# Side-chain swaps in a minibinder against truncated hemoglobin YjbI

The starting design was a 69-residue minibinder that sat with its first two helices against truncated hemoglobin YjbI from Breoghania.

Target sequence: MTTLYLRLGGRENIERFTYVIFDLMRHDDILAEELDRIDHPWVIDRLNSLLVFIFGGSPFYEGASIRSDFRALLASDHHYNRFACHFQTALQANAIDATLRREAQAVIELVRDYVLERQLA

Starting binder sequence: MSPKEHLAEGHRRIKKQLEEEGLPEIFDDSLEVFLKKLLQAIAAGRPLKTDRFVQEALDEVKEAHRRRQ

On binder helix 1, Pro3 and Lys4 rested on target Leu110, while Leu7, Ala8 and His11 gathered around target Leu120. On helix 2, Asp28 formed a salt bridge with target Arg67, and Leu31 and Leu35 lay against target Tyr114. Farther along, binder Lys36 met target Phe53 and Pro59, Leu39 met target Phe53, Ile54 and Val111, and Ala44 touched target Met1.

All structures were computed, and every outcome is a prediction drawn from a modeled interface rather than a measurement. Each trial was built on and compared with the best design so far, called the reference.

## Trial 1: L7A+D28L

The L7A+D28L variant underperformed the starting design in silico. Binder Leu7 had packed against target Leu120, and Asp28 had paired with target Arg67. The variant could not be placed reliably, so its contacts were unknown. Lost hydrophobic bulk, lost charge or both may have been responsible.

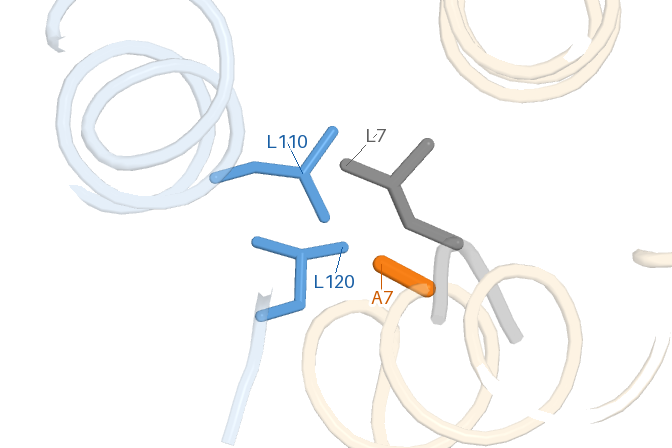
The L7A swap beside target Leu110 and Leu120, with the old side chain in gray, the new one in orange and target residues in blue. Dashes in these pictures mark polar contacts in a single prediction; the text counts only contacts that most of the models share.

## Trial 2: K4R+A44R

With K4R+A44R, the binder outperformed the starting design in silico and became the reference. Binder Lys4 had touched target Leu110 and hydrogen-bonded to the backbone of target Glu109; Arg4 instead formed a salt bridge with target Asp113. Binder Arg44 exchanged alanine's contact with target Met1 for a hydrogen bond to the backbone of target Gly56.

Elsewhere, binder Glu32 settled against target Ser65 and Tyr114, and Gln40 bonded to the backbone of target Phe53, while Leu39 left target Phe53 and Ile54. Arginine's reach and hydrogen-bond donors plausibly suited both sites, but this trial did not separate the swaps.

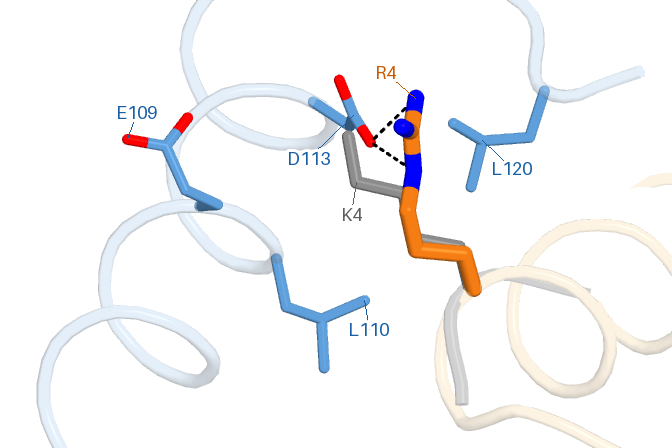
The K4R swap with target Glu109, Leu110, Asp113 and Leu120.

## Trial 3: L7V

L7V underperformed in silico and was dropped. Binder Leu7 had by now been touching both target Leu110 and Leu120, whereas Val7 reached only Leu110. Valine is shorter than leucine and less favorable in a helix, and either property may have mattered.

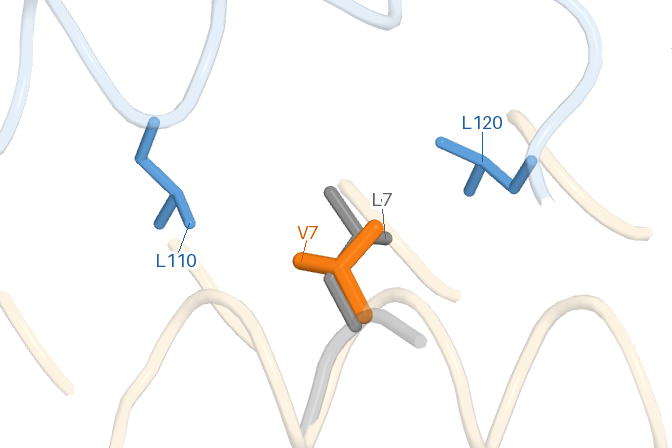
The L7V swap with target Leu110 and Leu120.

## Trial 4: H6R

The H6R swap outperformed the reference in silico and was carried forward. Neither histidine nor arginine at this helix 1 position made a lasting target contact. However, binder Leu35 and Leu38 gained packing against target Leu110, while Leu7 lost target Leu120. The benefit was presumably indirect, perhaps through a small adjustment in how helix 2 sat.

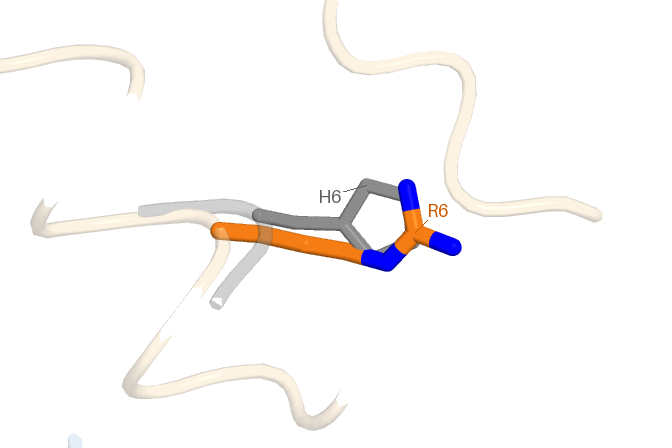
The H6R swap, with no target residue near enough to draw.

## Trial 5: L39Y

In silico, L39Y underperformed by a wide margin. Binder Leu39 had nestled among target Phe53, Leu110 and Val111, and no dependable binding pose emerged with tyrosine. The larger ring and its polar hydroxyl probably fitted poorly into this hydrophobic site.

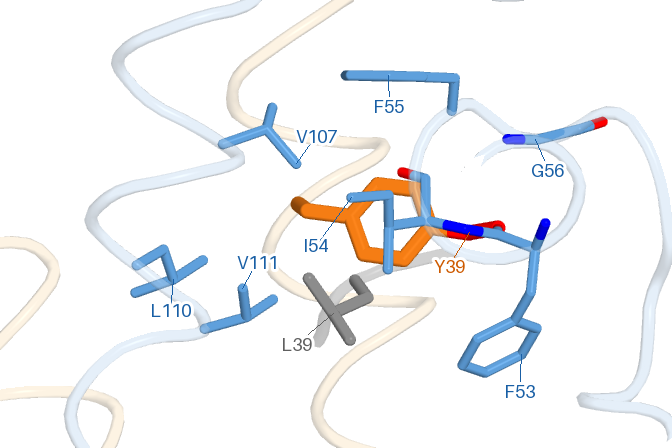
The L39Y swap amid target residues including Phe53, Ile54, Leu110 and Val111.

## Trial 6: E32P+A43Y

Together, E32P+A43Y greatly underperformed the reference in silico. Binder Glu32 had hydrogen-bonded to target Ser65, Tyr114 and the Ile66 backbone. Binder Ala43 had lain against target Phe55 and shared a backbone-to-backbone hydrogen bond with target Leu4.

The variant's placement was uncertain. Proline would remove the glutamate's bonding group and could distort helix 2, while tyrosine could obstruct the close approach of the backbones. Neither explanation was tested alone.

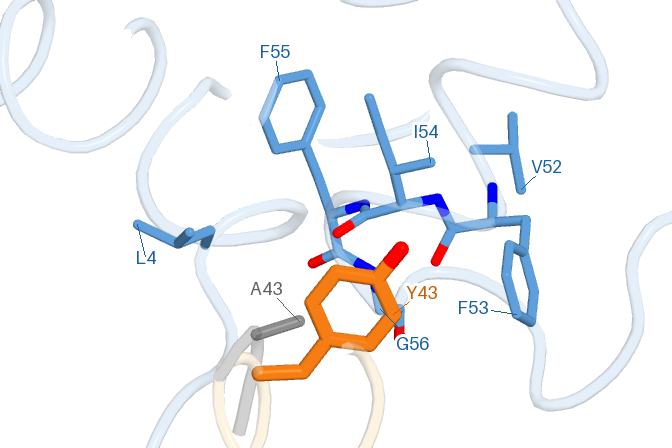
The A43Y swap, overlaid on the earlier design's pose, near target Leu4 and Val52 through Gly56.

## Trial 7: D28K+L38R

The D28K+L38R pair underperformed severely in silico and yielded no trustworthy pose. Binder Lys28 put a positive charge where aspartate had paired with target Arg67, and Arg38 put one where leucine had covered target Leu110. Charge repulsion and the cost of burying a charge were both plausible causes.

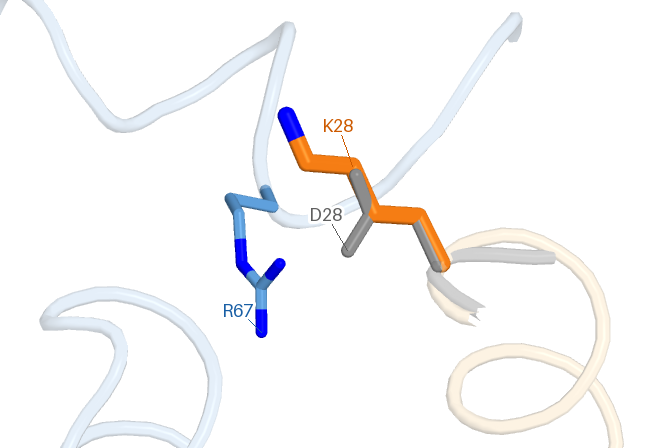
The D28K swap, overlaid on the earlier design's pose, with target Arg67.

## Trial 8: L38F

L38F markedly underperformed the reference in silico. Binder Phe38 still touched target Leu110, as leucine had, but binder Pro3 and Leu35 lost their contacts with that residue. Binder Glu32 also lost its hydrogen bond to target Tyr114, although Leu7 regained target Leu120. The bulkier ring seemed to keep its own contact at the expense of others.

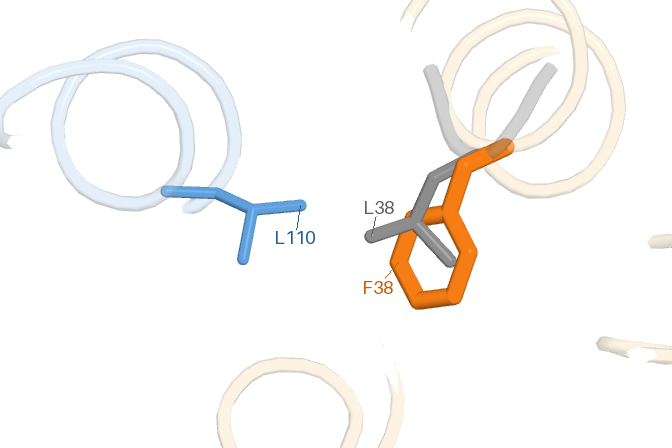
The L38F swap with target Leu110.

## Trial 9: R12F+R44N

Combining R12F+R44N gave a design that underperformed heavily in silico. Binder Arg44 had bonded to the backbone of target Gly56, whereas the shorter Asn44 only grazed target Thr3. Binder position 12 had no stable target contact before or after. The lost bond probably contributed, but an effect of Phe12 on the binder itself could not be excluded.

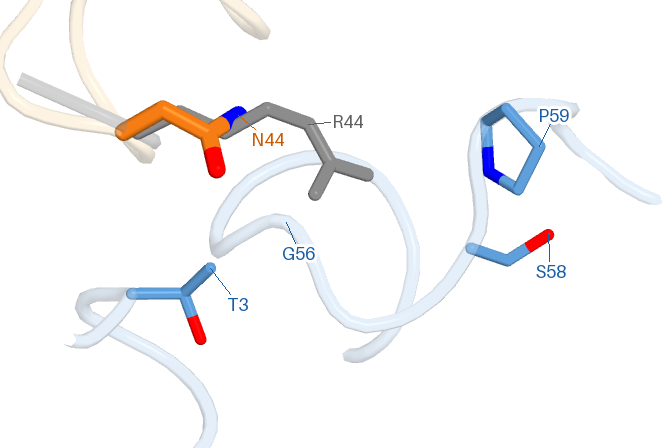
The R44N swap with target Thr3, Gly56, Ser58 and Pro59.

## Trial 10: L35F

L35F outperformed the reference in silico and was retained alongside K4R, H6R and A44R. Binder Phe35 kept leucine's contacts with target Leu110 and Tyr114 and also reached target Val111. Binder Leu7 gained target Asp113 and Tyr114, while Leu39 moved from target Leu110 and Val111 to Ile54. This hydrophobic stretch of target helix apparently had room for a ring opposite position 35, and phenylalanine may have filled it more completely.

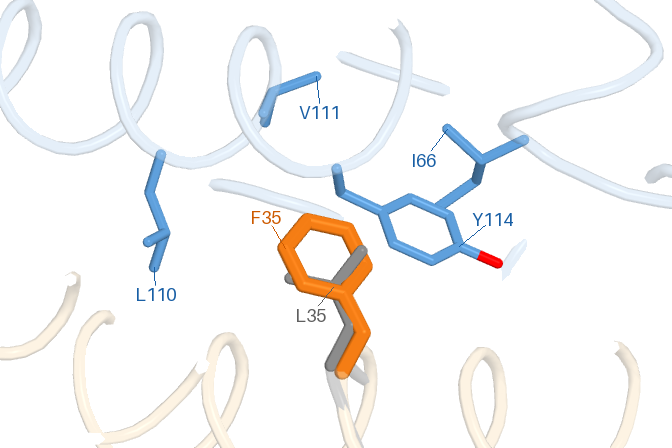
The L35F swap with target Ile66, Leu110, Val111 and Tyr114.

## Trial 11: R44A

Restoring the original alanine through R44A left the binder underperforming the new reference in silico. The hydrogen bond to the target Gly56 backbone disappeared, and binder Ala44 merely brushed target Met1, Thr2 and Thr3. This single swap isolated a contribution from Arg44, most likely its ability to reach that loop.

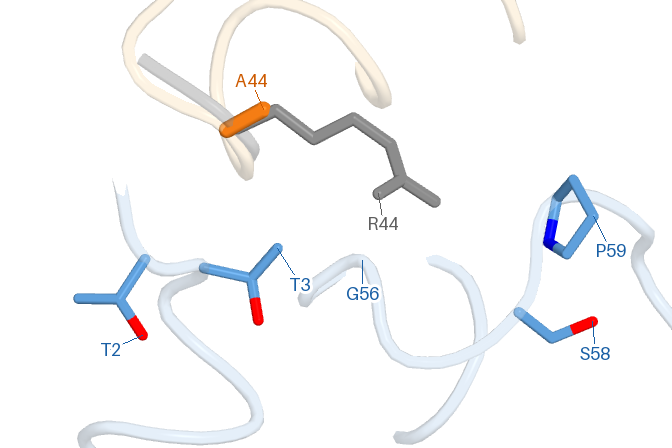
The R44A swap with target Thr2, Thr3, Gly56, Ser58 and Pro59.

## Trial 12: K15R+R44A

The K15R+R44A variant underperformed in silico. Binder position 15 had no persistent target partner with either side chain, and Ala44 again traded the bond to target Gly56 for glancing contact with the target's N-terminus. Binder Leu39 regained target Val111, while Arg4 lost its packing against target Asp113. Given the preceding trial, removing Arg44 seemed sufficient to explain the result.

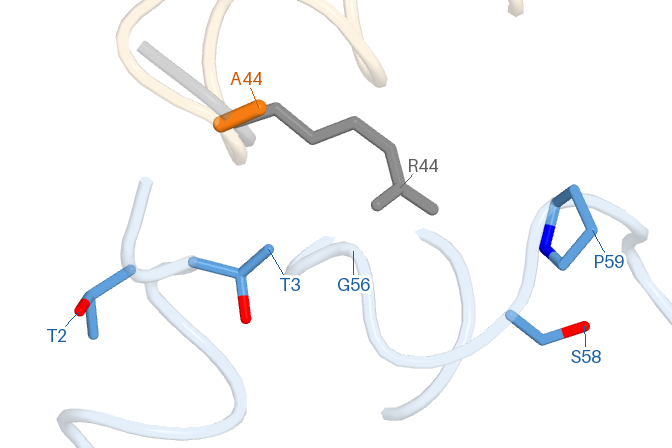
The R44A swap of this pair, with target Thr2, Thr3, Gly56, Ser58 and Pro59.

## Trial 13: K15R+R46K

With K15R+R46K, the design underperformed the reference in silico. Arg46, in a binder loop, had skimmed target Met1; neither Lys46 nor Arg15 engaged the target consistently. Once more, binder Leu39 gained target Val111 and Arg4 lost packing against target Asp113. These small changes did not clearly explain the outcome.

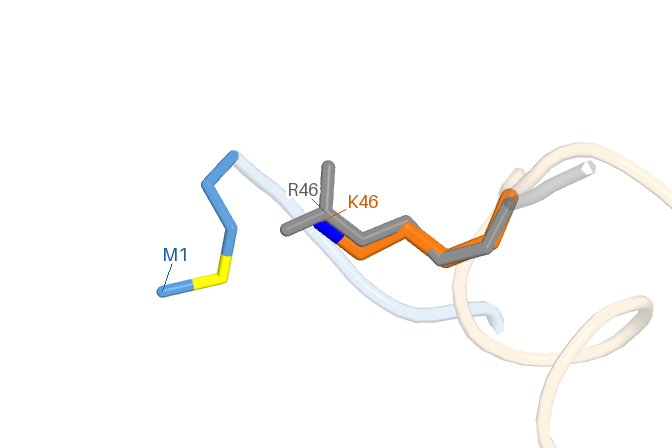
The R46K swap with target Met1.

## Trial 14: K15R+S30T

K15R+S30T roughly matched the reference in silico and was not adopted. Neither binder position held a regular target contact before or after these conservative swaps. The result suggested that K15R was close to neutral and that its partners accounted for the losses in the preceding two trials, although it was never tested alone.

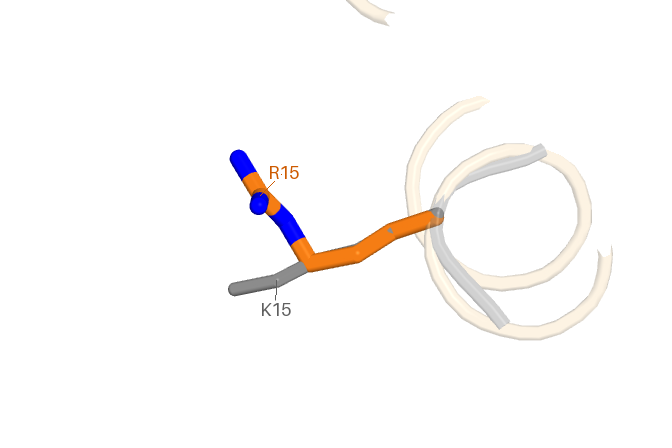
The K15R swap, with no target residue close enough to show.

## Trial 15: P24E

In silico, P24E performed about on a par with the reference, which stayed in place. Neither proline nor glutamate in this binder loop kept contact with the target, consistent with a tolerant position outside the interface.

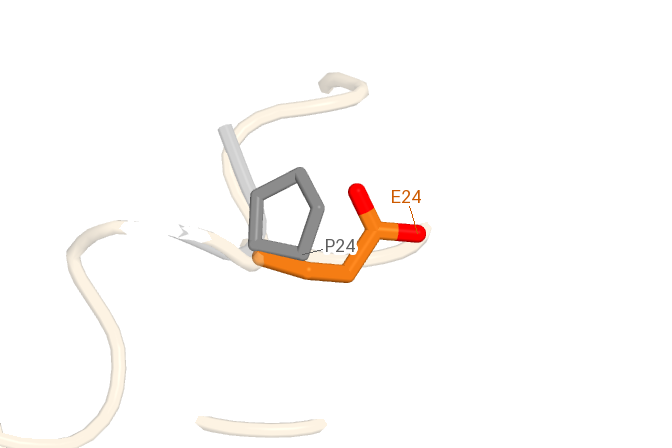
The P24E swap, with no target residue within drawing range.

## Trial 16: A8T+F35D

The A8T+F35D variant underperformed sharply in silico and could not be positioned with confidence. Binder Ala8 had only lightly touched target Gln119 and Leu120, whereas Phe35 had packed against target Leu110, Val111 and Tyr114. A short, charged aspartate facing that hydrophobic surface was the likelier cause, though Thr8 may have contributed.

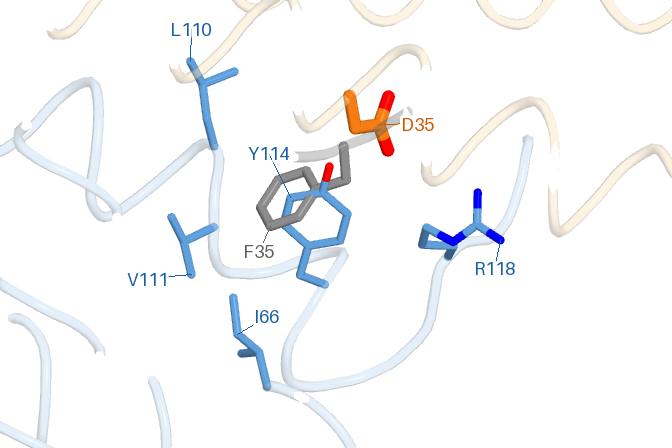
The F35D swap with target Ile66, Leu110, Val111, Tyr114 and Arg118.

## Trial 17: H11Q

H11Q underperformed the reference by a large margin in silico. Binder His11 had rested against target Gln119, but Gln11 found no lasting partner. The pose shifted, with binder Pro3 losing target Leu110 and both Arg4 and Leu7 losing their packing against target Asp113. The histidine ring may therefore have helped seat helix 1 in a way that flexible glutamine could not.

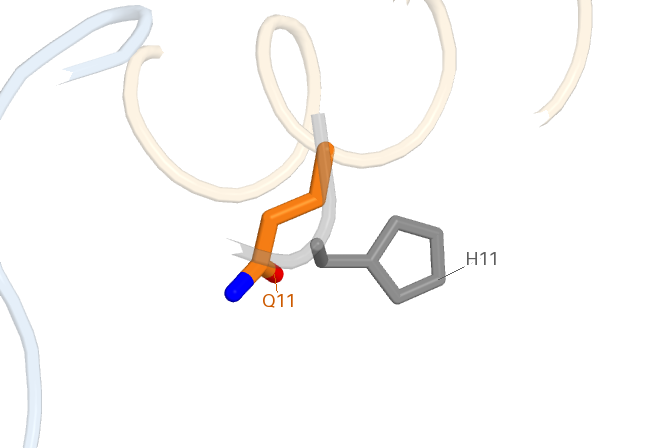
The H11Q swap, with the old binder overlaid on the new pose and no target residue near enough to draw.

## The final design: K4R+H6R+L35F+A44R

The best design was the reference established in trial 10. It far outperformed the starting design in silico, and its interface was predicted with confidence.

Final binder sequence: MSPRERLAEGHRRIKKQLEEEGLPEIFDDSLEVFFKKLLQAIARGRPLKTDRFVQEALDEVKEAHRRRQ

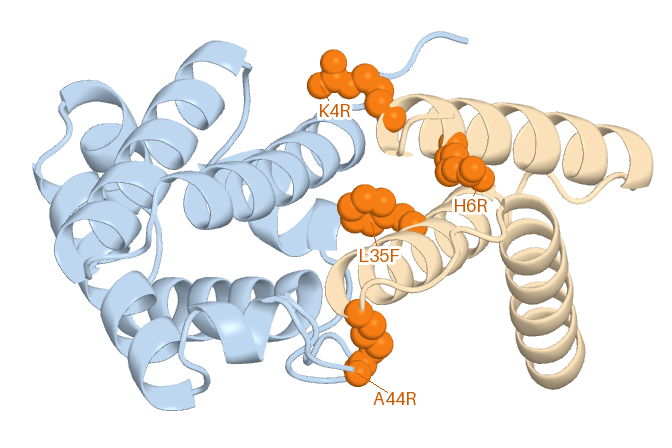
The whole final complex, with the target in pale blue, the binder in pale orange and side chains that differ from the start as orange spheres.

## What the predictions favored against YjbI

The predictions favored closely fitted hydrophobic side chains over target Leu110, Val111 and Tyr114 and the nearby Phe53 and Ile54. On the binder, that meant phenylalanine at 35 and leucines at 7, 38 and 39, with Pro3 and Leu31 adding contacts that were not tested. Size preferences were specific to each site: an aromatic ring helped at 35, but phenylalanine at 38 and tyrosine at 39 were strongly disfavored, and valine at 7 also fell short.

Around this core, the models favored histidine at binder position 11, against target Gln119, and a long hydrogen-bond donor, arginine, at 44, reaching target Gly56. The best design also paired binder Arg4 with target Asp113 and binder Asp28 with target Arg67, used Glu32 for hydrogen bonds, and kept a small Ala43 where the backbones met. Those four positions were changed only in combinations, so their individual roles remained inferred. Binder Arg6 helped without a direct contact, while the swaps tried at 15, 24 and 30 appeared to matter little.

Overall, the predictions argued against placing charges on the hydrophobic face, removing or reversing the charge opposite target Arg67, putting proline within helix 2, and adding bulk where the fit was already close.